# Mutating a minibinder against a KTSC domain-containing protein

A phenylalanine on a helix of the target sits at the heart of this binding site, with side chains from the binder's third helix gathered around its ring. The target is a KTSC domain-containing protein from Gracilibacillus, and the binder is an 84-residue minibinder.

Target sequence: MMKTTTFNRQLWELNSFDSISYDKEKKLLCIYFFNGITLEFHSISEEIIFQFILETNKEGFIEERLKTTFPFHEVTCPSSVHLNM

Starting binder: NESFFAENAKELRKLRKLLIFLRNNANKSEGDEEIRELIKEALEILDDEDISDEEKAEKVRKMFFRFRPEILEVLFNYDEDEEQ

Folding the sequences together gives this model.
């Protein structure tokens, strides 16, 4: 089951995202960026999620740890606005 | 060098606020009384003047990891609860 949480932007000094979703059965982490891009990371254990939650530099963790260590892909879904043409 | 020891005082400030957030939101999930007790103990560690900042951070992180499933349940049950 996919579950979502939102971080306090001021506490964590976040500039590019504040919401994530995690599905522990699928080991799937979704990070929802303000620019409309979602990154879907696979093979993410609960231990990695917990390390991410505690990380003081979360945007750095994404770039230096998550993108370098785990398979991921980018999802953009602009079609929800105009696919009814 | 391990990244979670880079800035002990800054880490402790973030850990304290995370603990307060968890305490404020724990009452909205099942089994929250155990989590509240653990959060209270962790906050007492952060306030203990006999413990160095490095030791405080290590003890609190170990408490977080020990109760990882319960903490994650609280964190991911509230997607709209946090105010700025």
């Amino acid at each position: 089951m996919m579950k979502t949480t939102t971080f306090n932007r001021q506490l964590w000094e976040l500039n590019s995202f504040d919401s994530i979703s995690y599905d522990k059965e699928k080991k799937l982490l979704c990070i929802y960026f303000f620019n409309g891009i979602t990154l879907e990371f696979h093979s993410i254990s609960e231990e990695i999620i917990f390390q991410f939650i505690l990380e003081t530099n979360k945007e750095g963790f994404i770039e230096e740890r998550l993108k370098t260590t785990f398979p991921f892909h980018e999802v953009t879904c602009p079609s929800s606005v105009h696919l009814n043409m | 060098n391990e990244s979670f020891f880079a800035e002990n005082a800054k880490e402790l400030r973030k850990l304290r606020k995370l603990l307060i957030f968890l305490r404020n939101n724990a009452n909205k999930s099942e089994g929250d009384e155990e989590i509240r007790e653990l959060i209270k103990e962790a906050l007492e560690i952060l306030d203990d003047e006999d413990i160095s900042d490095e030791e405080k951070a290590e003890k609190v992180r170990k408490m977080f990891f020990r109760f990882r499933p319960e903490i994650l349940e609280v964190l991911f049950n509230y997607d709209e609860d946090e105010e700025q």

The phenylalanine is the target's F50. Elsewhere, binder helix 1 meets the target's L11, W12, E13 and T56, while binder F76 rests against the target's strands. All structures and outcomes here are computed predictions, untested by experiment. Each candidate is made from, and compared with, the template, meaning the best design so far. Mutations always refer to the binder.

## E11M/I71M

With E11M/I71M, predicted binding is reduced. In the template, E11 on helix 1 lies against the target's T56, and I71 on helix 3 against its F50. Methionine removes a charge at one position and replaces a branched side chain with a flexible one at the other. The candidate cannot be placed reliably on the target, so its contacts offer no explanation.

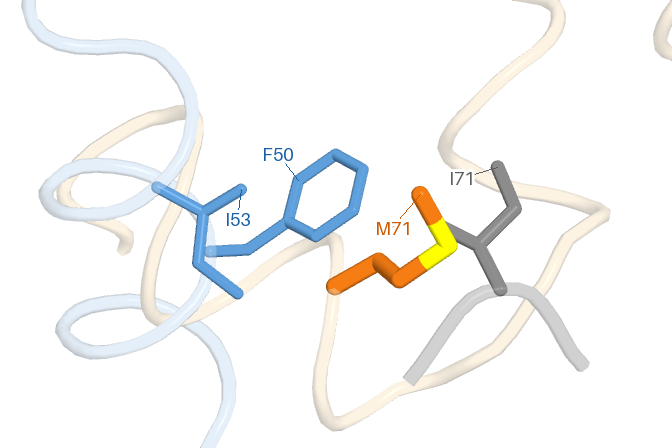
I71M near target F50 and I53, overlaid on the template's pose, with the old side chain gray, the new one orange and target residues blue. Only one of the repeated predictions is pictured each time, with dashes for its possible hydrogen bonds; the discussion ignores those that don't recur across predictions.

## K10R

K10R leaves predicted binding unchanged. Lysine and arginine at this helix 1 position both form a salt bridge with the target's E13, which suggests that either positive side chain serves. The template keeps K10.

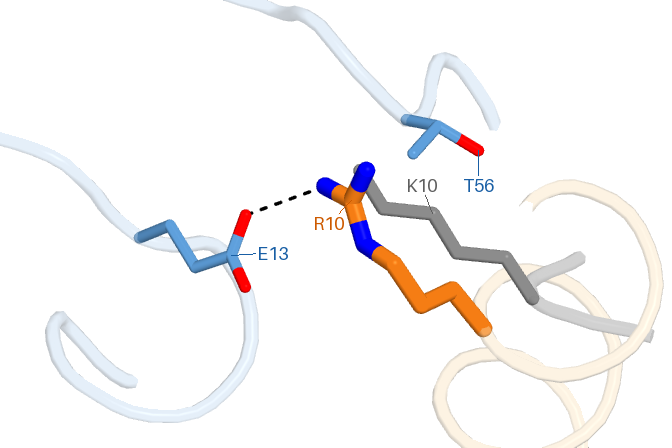
K10R with target E13 and T56.

## K14F/L75F

K14F/L75F is expected to bind about as well as the template. On helix 1, F14 keeps the lysine's contacts with target W12 and T56 but loses L11. On helix 3, F75 retains the backbone hydrogen bond to target T5 and the contact with I53, and also reaches target F7. The binder shifts, bringing its L18 against target W12 and breaking its K10 salt bridge. Gains and losses may cancel, and neither mutation is kept.

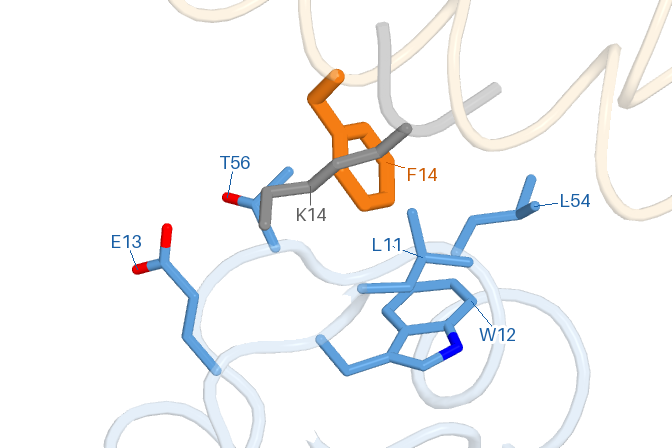
K14F among target L11, W12, E13, L54 and T56.

## K17V/E82S

Predicted binding is essentially unchanged for K17V/E82S. Valine on helix 1 leans on the target's L11 as lysine did, while serine in the binder's tail gives up a marginal contact with target T6. The binder moves on the target without evident benefit, and the template stays.

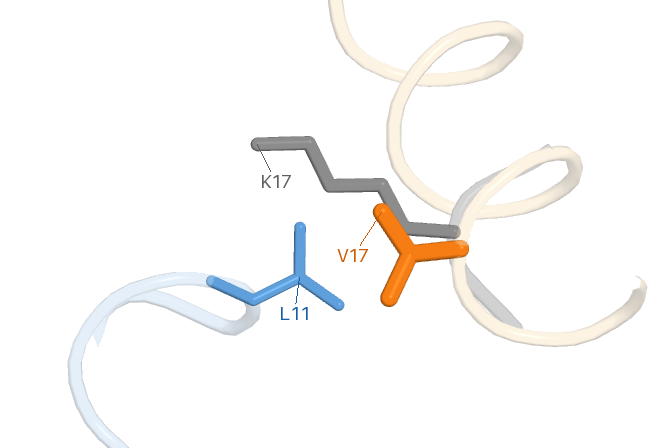
K17V beside target L11.

## K17G

K17G is expected to be a stronger binder, and it becomes the template. Glycine has no side chain and only grazes the target's L11, so the local contact does not explain the gain. Removing bulk may let the binder settle differently: in the new template, K14 forms a salt bridge with target E13, and F65 extends beyond target F50 to E47, Q51 and L54.

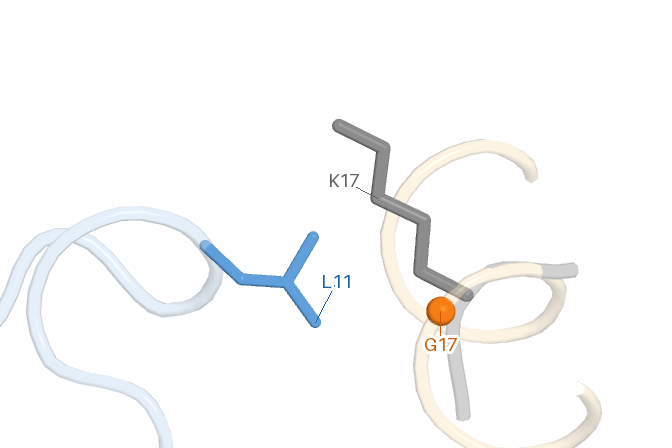
K17G beside target L11.

## E11Y/F76R

Predicted binding is greatly reduced by E11Y/F76R. In the template, E11 touches target T56, and F76, late in helix 3, nestles among the target's K3, T4, T5, I20 and Y22. No dependable arrangement emerges for the candidate. Putting a charge where an aromatic ring fits is a plausible cause, although the tyrosine could also contribute.

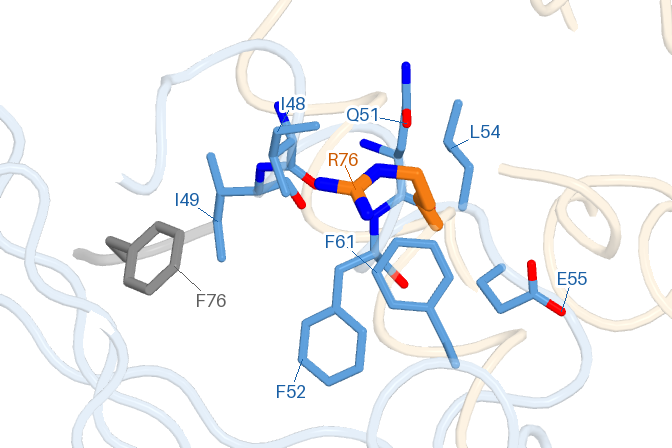
F76R overlaid on the template's pose, with target residues including I49, Q51, F52 and L54.

## K14I/Y78W

K14I/Y78W makes no appreciable difference to predicted binding. Isoleucine still meets target W12 and T56, but gives up the lysine's contact with L11, salt bridge to E13 and hydrogen bond to the T56 backbone. In the tail, where Y78 only brushed target K3, tryptophan spreads over the target's K3, Y22, K24 and E46. Binder R61 also leaves target L54. The added surface may offset the losses, and the template is retained.

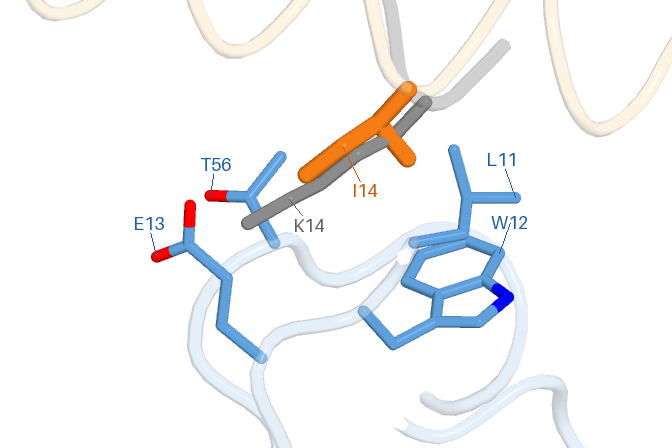
K14I with target L11, W12, E13 and T56.

## K14W/F65Y

K14W/F65Y is expected to be a weaker binder. W14 keeps the contacts with target L11, W12 and T56, but loses the E13 salt bridge and hydrogen-bonds to the backbone of L11 instead of T56. On helix 3, Y65 holds target F50 and L54 while losing E47 and Q51. A new salt bridge from binder R68 to target E47 apparently does not compensate. Either mutation could be responsible, and both are dropped.

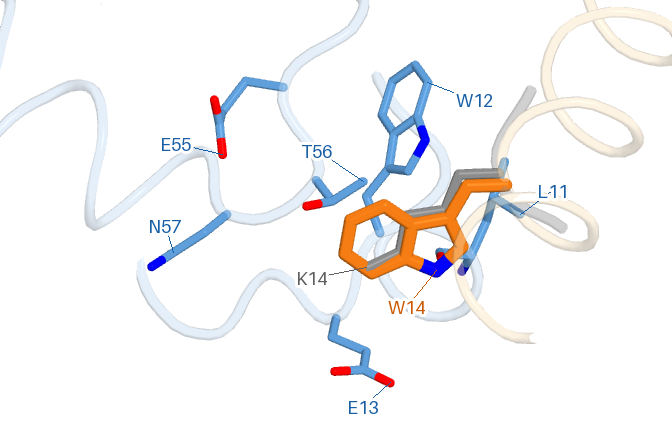
K14W with target residues including L11, W12, E13 and T56.

## L18F/F65W

With L18F/F65W, predicted binding is greatly improved, and both mutations enter the template. L18 on helix 1 scarcely reached the target's W12, I53 and L54, whereas phenylalanine sits against all three. W65 covers the same target residues as F65, namely E47, F50, Q51 and L54, with a broader ring system. Binder K14 loses target L11, and binder R61 loses L54. The larger aromatics probably fill this mostly hydrophobic surface more completely, though their contributions cannot be separated.

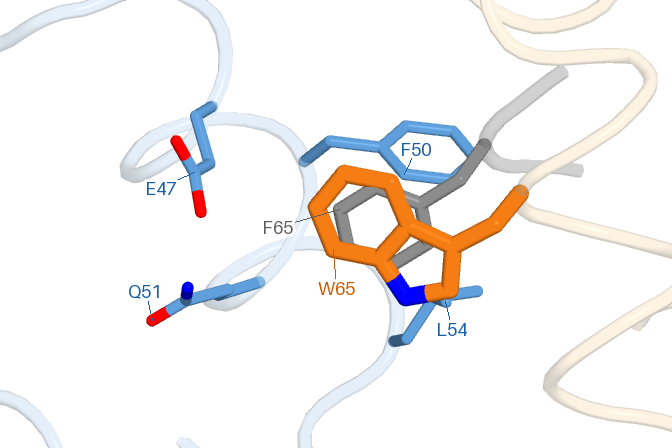
F65W against target E47, F50, Q51 and L54.

## F18V/W65F

F18V/W65F is expected to be a much weaker binder. V18 reaches only target W12, losing I53 and L54, and F65 retains only target F50. Binder K14 regains target L11 but loses its salt bridge, while binder F76 trades target K3 and T4 for I53. Shrinking both side chains supports the inference that this pair needs bulk, and the template keeps F18 and W65.

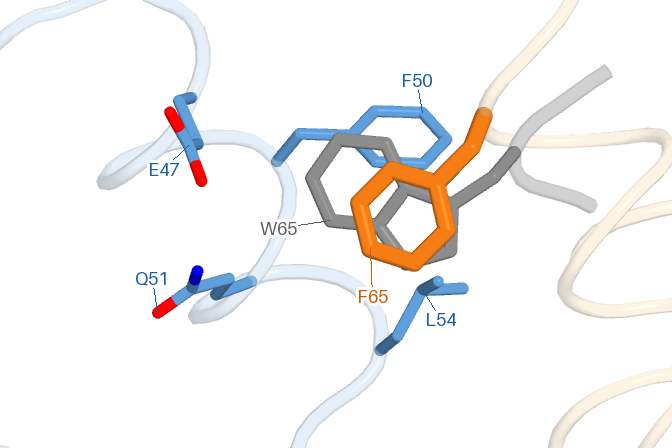
W65F against target E47, F50, Q51 and L54.

## K14E

K14E reduces predicted binding and is not kept. Glutamate still touches target W12 and T56 and makes a hydrogen bond to T56, but the salt bridge to target E13 is gone. The likely cost is that an attraction has become a repulsion between neighbouring negative charges.

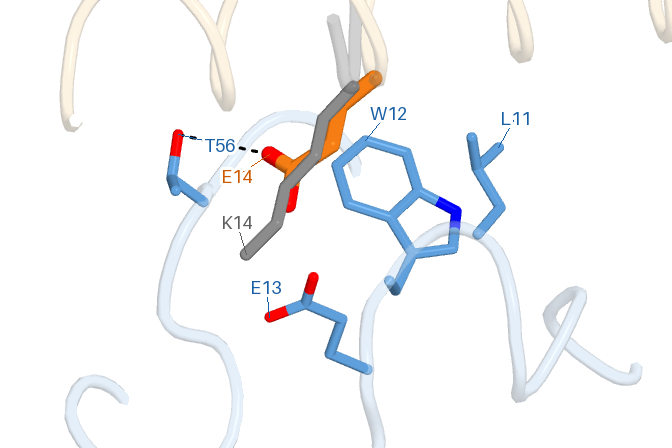
K14E with target L11, W12, E13 and T56.

## G17Y/W65V

For G17Y/W65V, predicted binding is sharply reduced. Tyrosine adds a large ring where glycine skimmed target L11, and valine removes the ring that covered target E47, F50, Q51 and L54. Crowding at one site and lost coverage at the other are both plausible, but the modelled complex is too uncertain to show either.

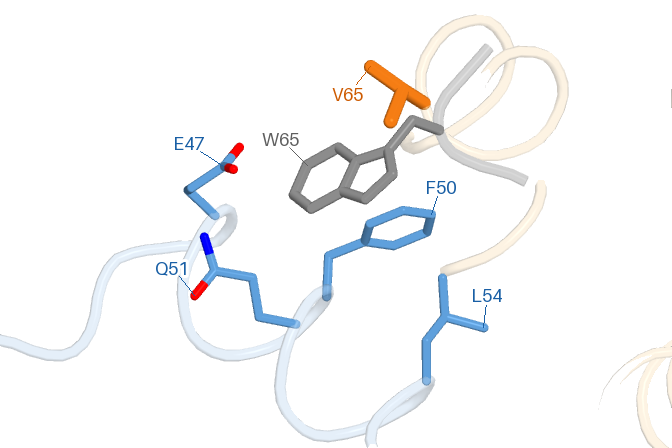
W65V with target E47, F50, Q51 and L54.

## K14I/L75V

Predicted binding is improved with K14I/L75V, which becomes the template. I14 keeps target W12 and T56 while surrendering the lysine's salt bridge and hydrogen bond. V75 preserves the backbone hydrogen bond to target T5 and the contact with I53, and now also presses against T5. Nearby, binder F76 gains target I53, and binder Y78 hydrogen-bonds to the backbone of target T6.

The smaller valine may let this end of helix 3 fit the target's strand more closely. K14I brought no net gain alongside Y78W, but that was on a different template, so the credit here belongs to the pair.

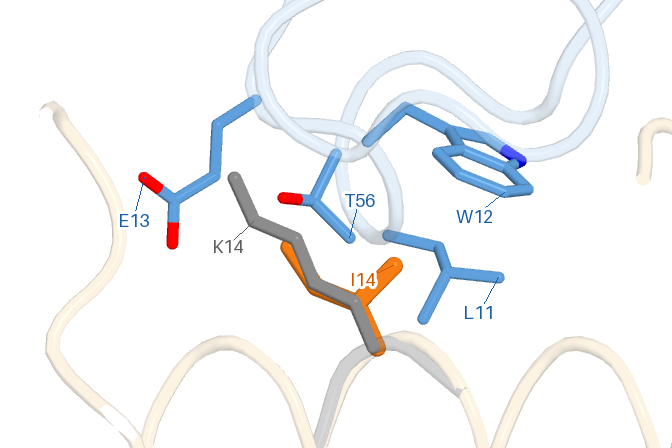
K14I with target L11, W12, E13 and T56.

## F21E/K56A

F21E/K56A is expected to be a far weaker binder. Neither F21 on helix 1 nor K56 on helix 3 has a lasting contact with the target. A56 has none either, while E21 comes just within reach of target N8, L11 and W12. Binder Y78 loses its hydrogen bond to target T6. These small changes hardly account for so large a loss, and effects on the binder's own fold may be involved.

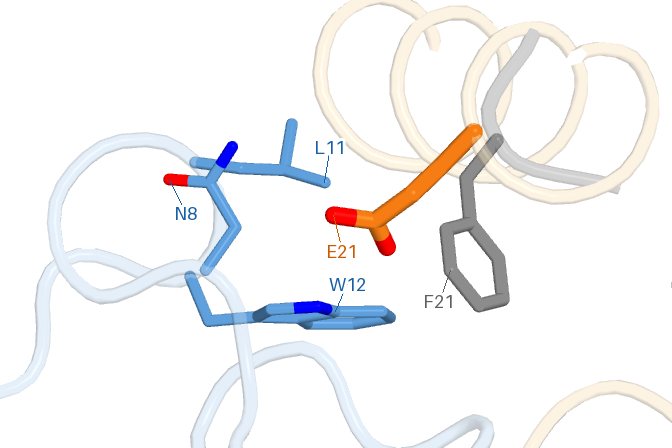
F21E near target N8, L11 and W12.

## F21E

F21E alone reduces predicted binding. Glutamate again makes glancing contact with target N8, L11 and W12, and the binder's Y78 hydrogen bond again disappears, as does the close contact of its K10 with target E13. A charge may be poorly suited beside the target's hydrophobic L11 and W12. The loss is smaller than with F21E/K56A, suggesting that K56A adds an indirect cost in that pair. The template keeps both original residues.

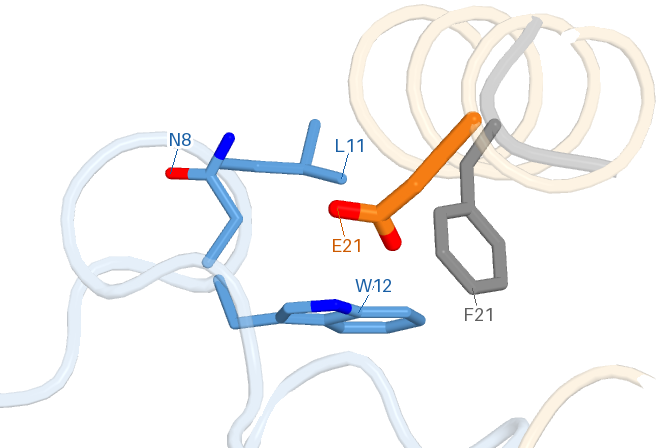
F21E with target N8, L11 and W12.

## F5S/Q84T

With F5S/Q84T, predicted binding is reduced. The positions lie in loops at opposite ends of the binder's chain, and neither engages the target consistently before or after mutation. The contacts leave this result unexplained.

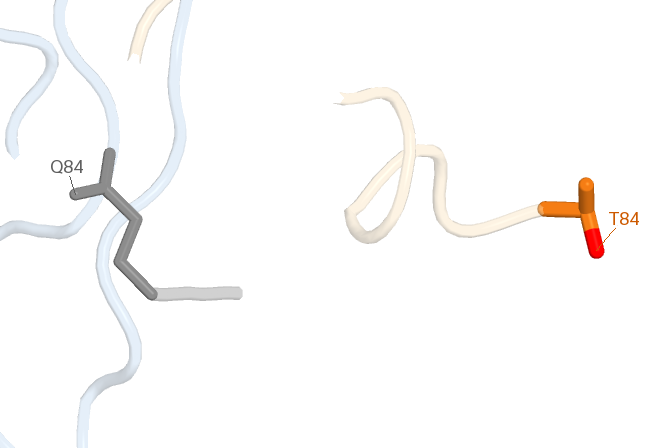
Q84T with the template overlaid on the candidate's pose and no target residue near enough to draw.

## The resulting design

The best design carries K14I/K17G/L18F/F65W/L75V. It is expected to be a much stronger binder than the starting design, and its interface is modelled with confidence.

Final binder: NESFFAENAKELRILRGFLIFLRNNANKSEGDEEIRELIKEALEILDDEDISDEEKAEKVRKMFWRFRPEILEVVFNYDEDEEQ

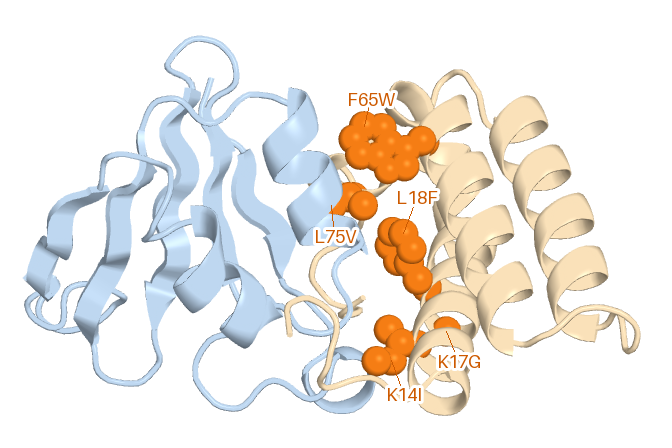
The whole final complex, with the target pale blue, the binder pale orange and side chains that differ from the start as orange spheres.

## What this target wants from a binder

The predictions favor broad hydrophobic coverage of the target's W12, F50, I53 and L54. The clearest preference is for large aromatics together at binder positions 18 and 65: phenylalanine spanning target W12, I53 and L54, and tryptophan over E47, F50 and Q51. Binder F64, R68, I71 and L72 complete the cluster around target F50.

At the target's strands, the favored design has a compact V75 with its backbone bonded to target T5, an aromatic F76, and hydrogen bonds from N77 and Y78 to target K3 and T6. On helix 1, it has glycine at 17 and positive side chains at 10 and 13 facing target E13. Position 14 accommodates lysine or isoleucine against target W12 and T56, with isoleucine favored in combination with V75.

The predictions argue against glutamate at binder positions 14 or 21, and against shrinking 18 and 65 together. Arginine at 76, tyrosine at 17, valine at 65 and replacements at 11 or 71 are also suspect, though each appears only in paired mutations. Even positions with no lasting target contact deserve care, since changing them can reduce predicted binding.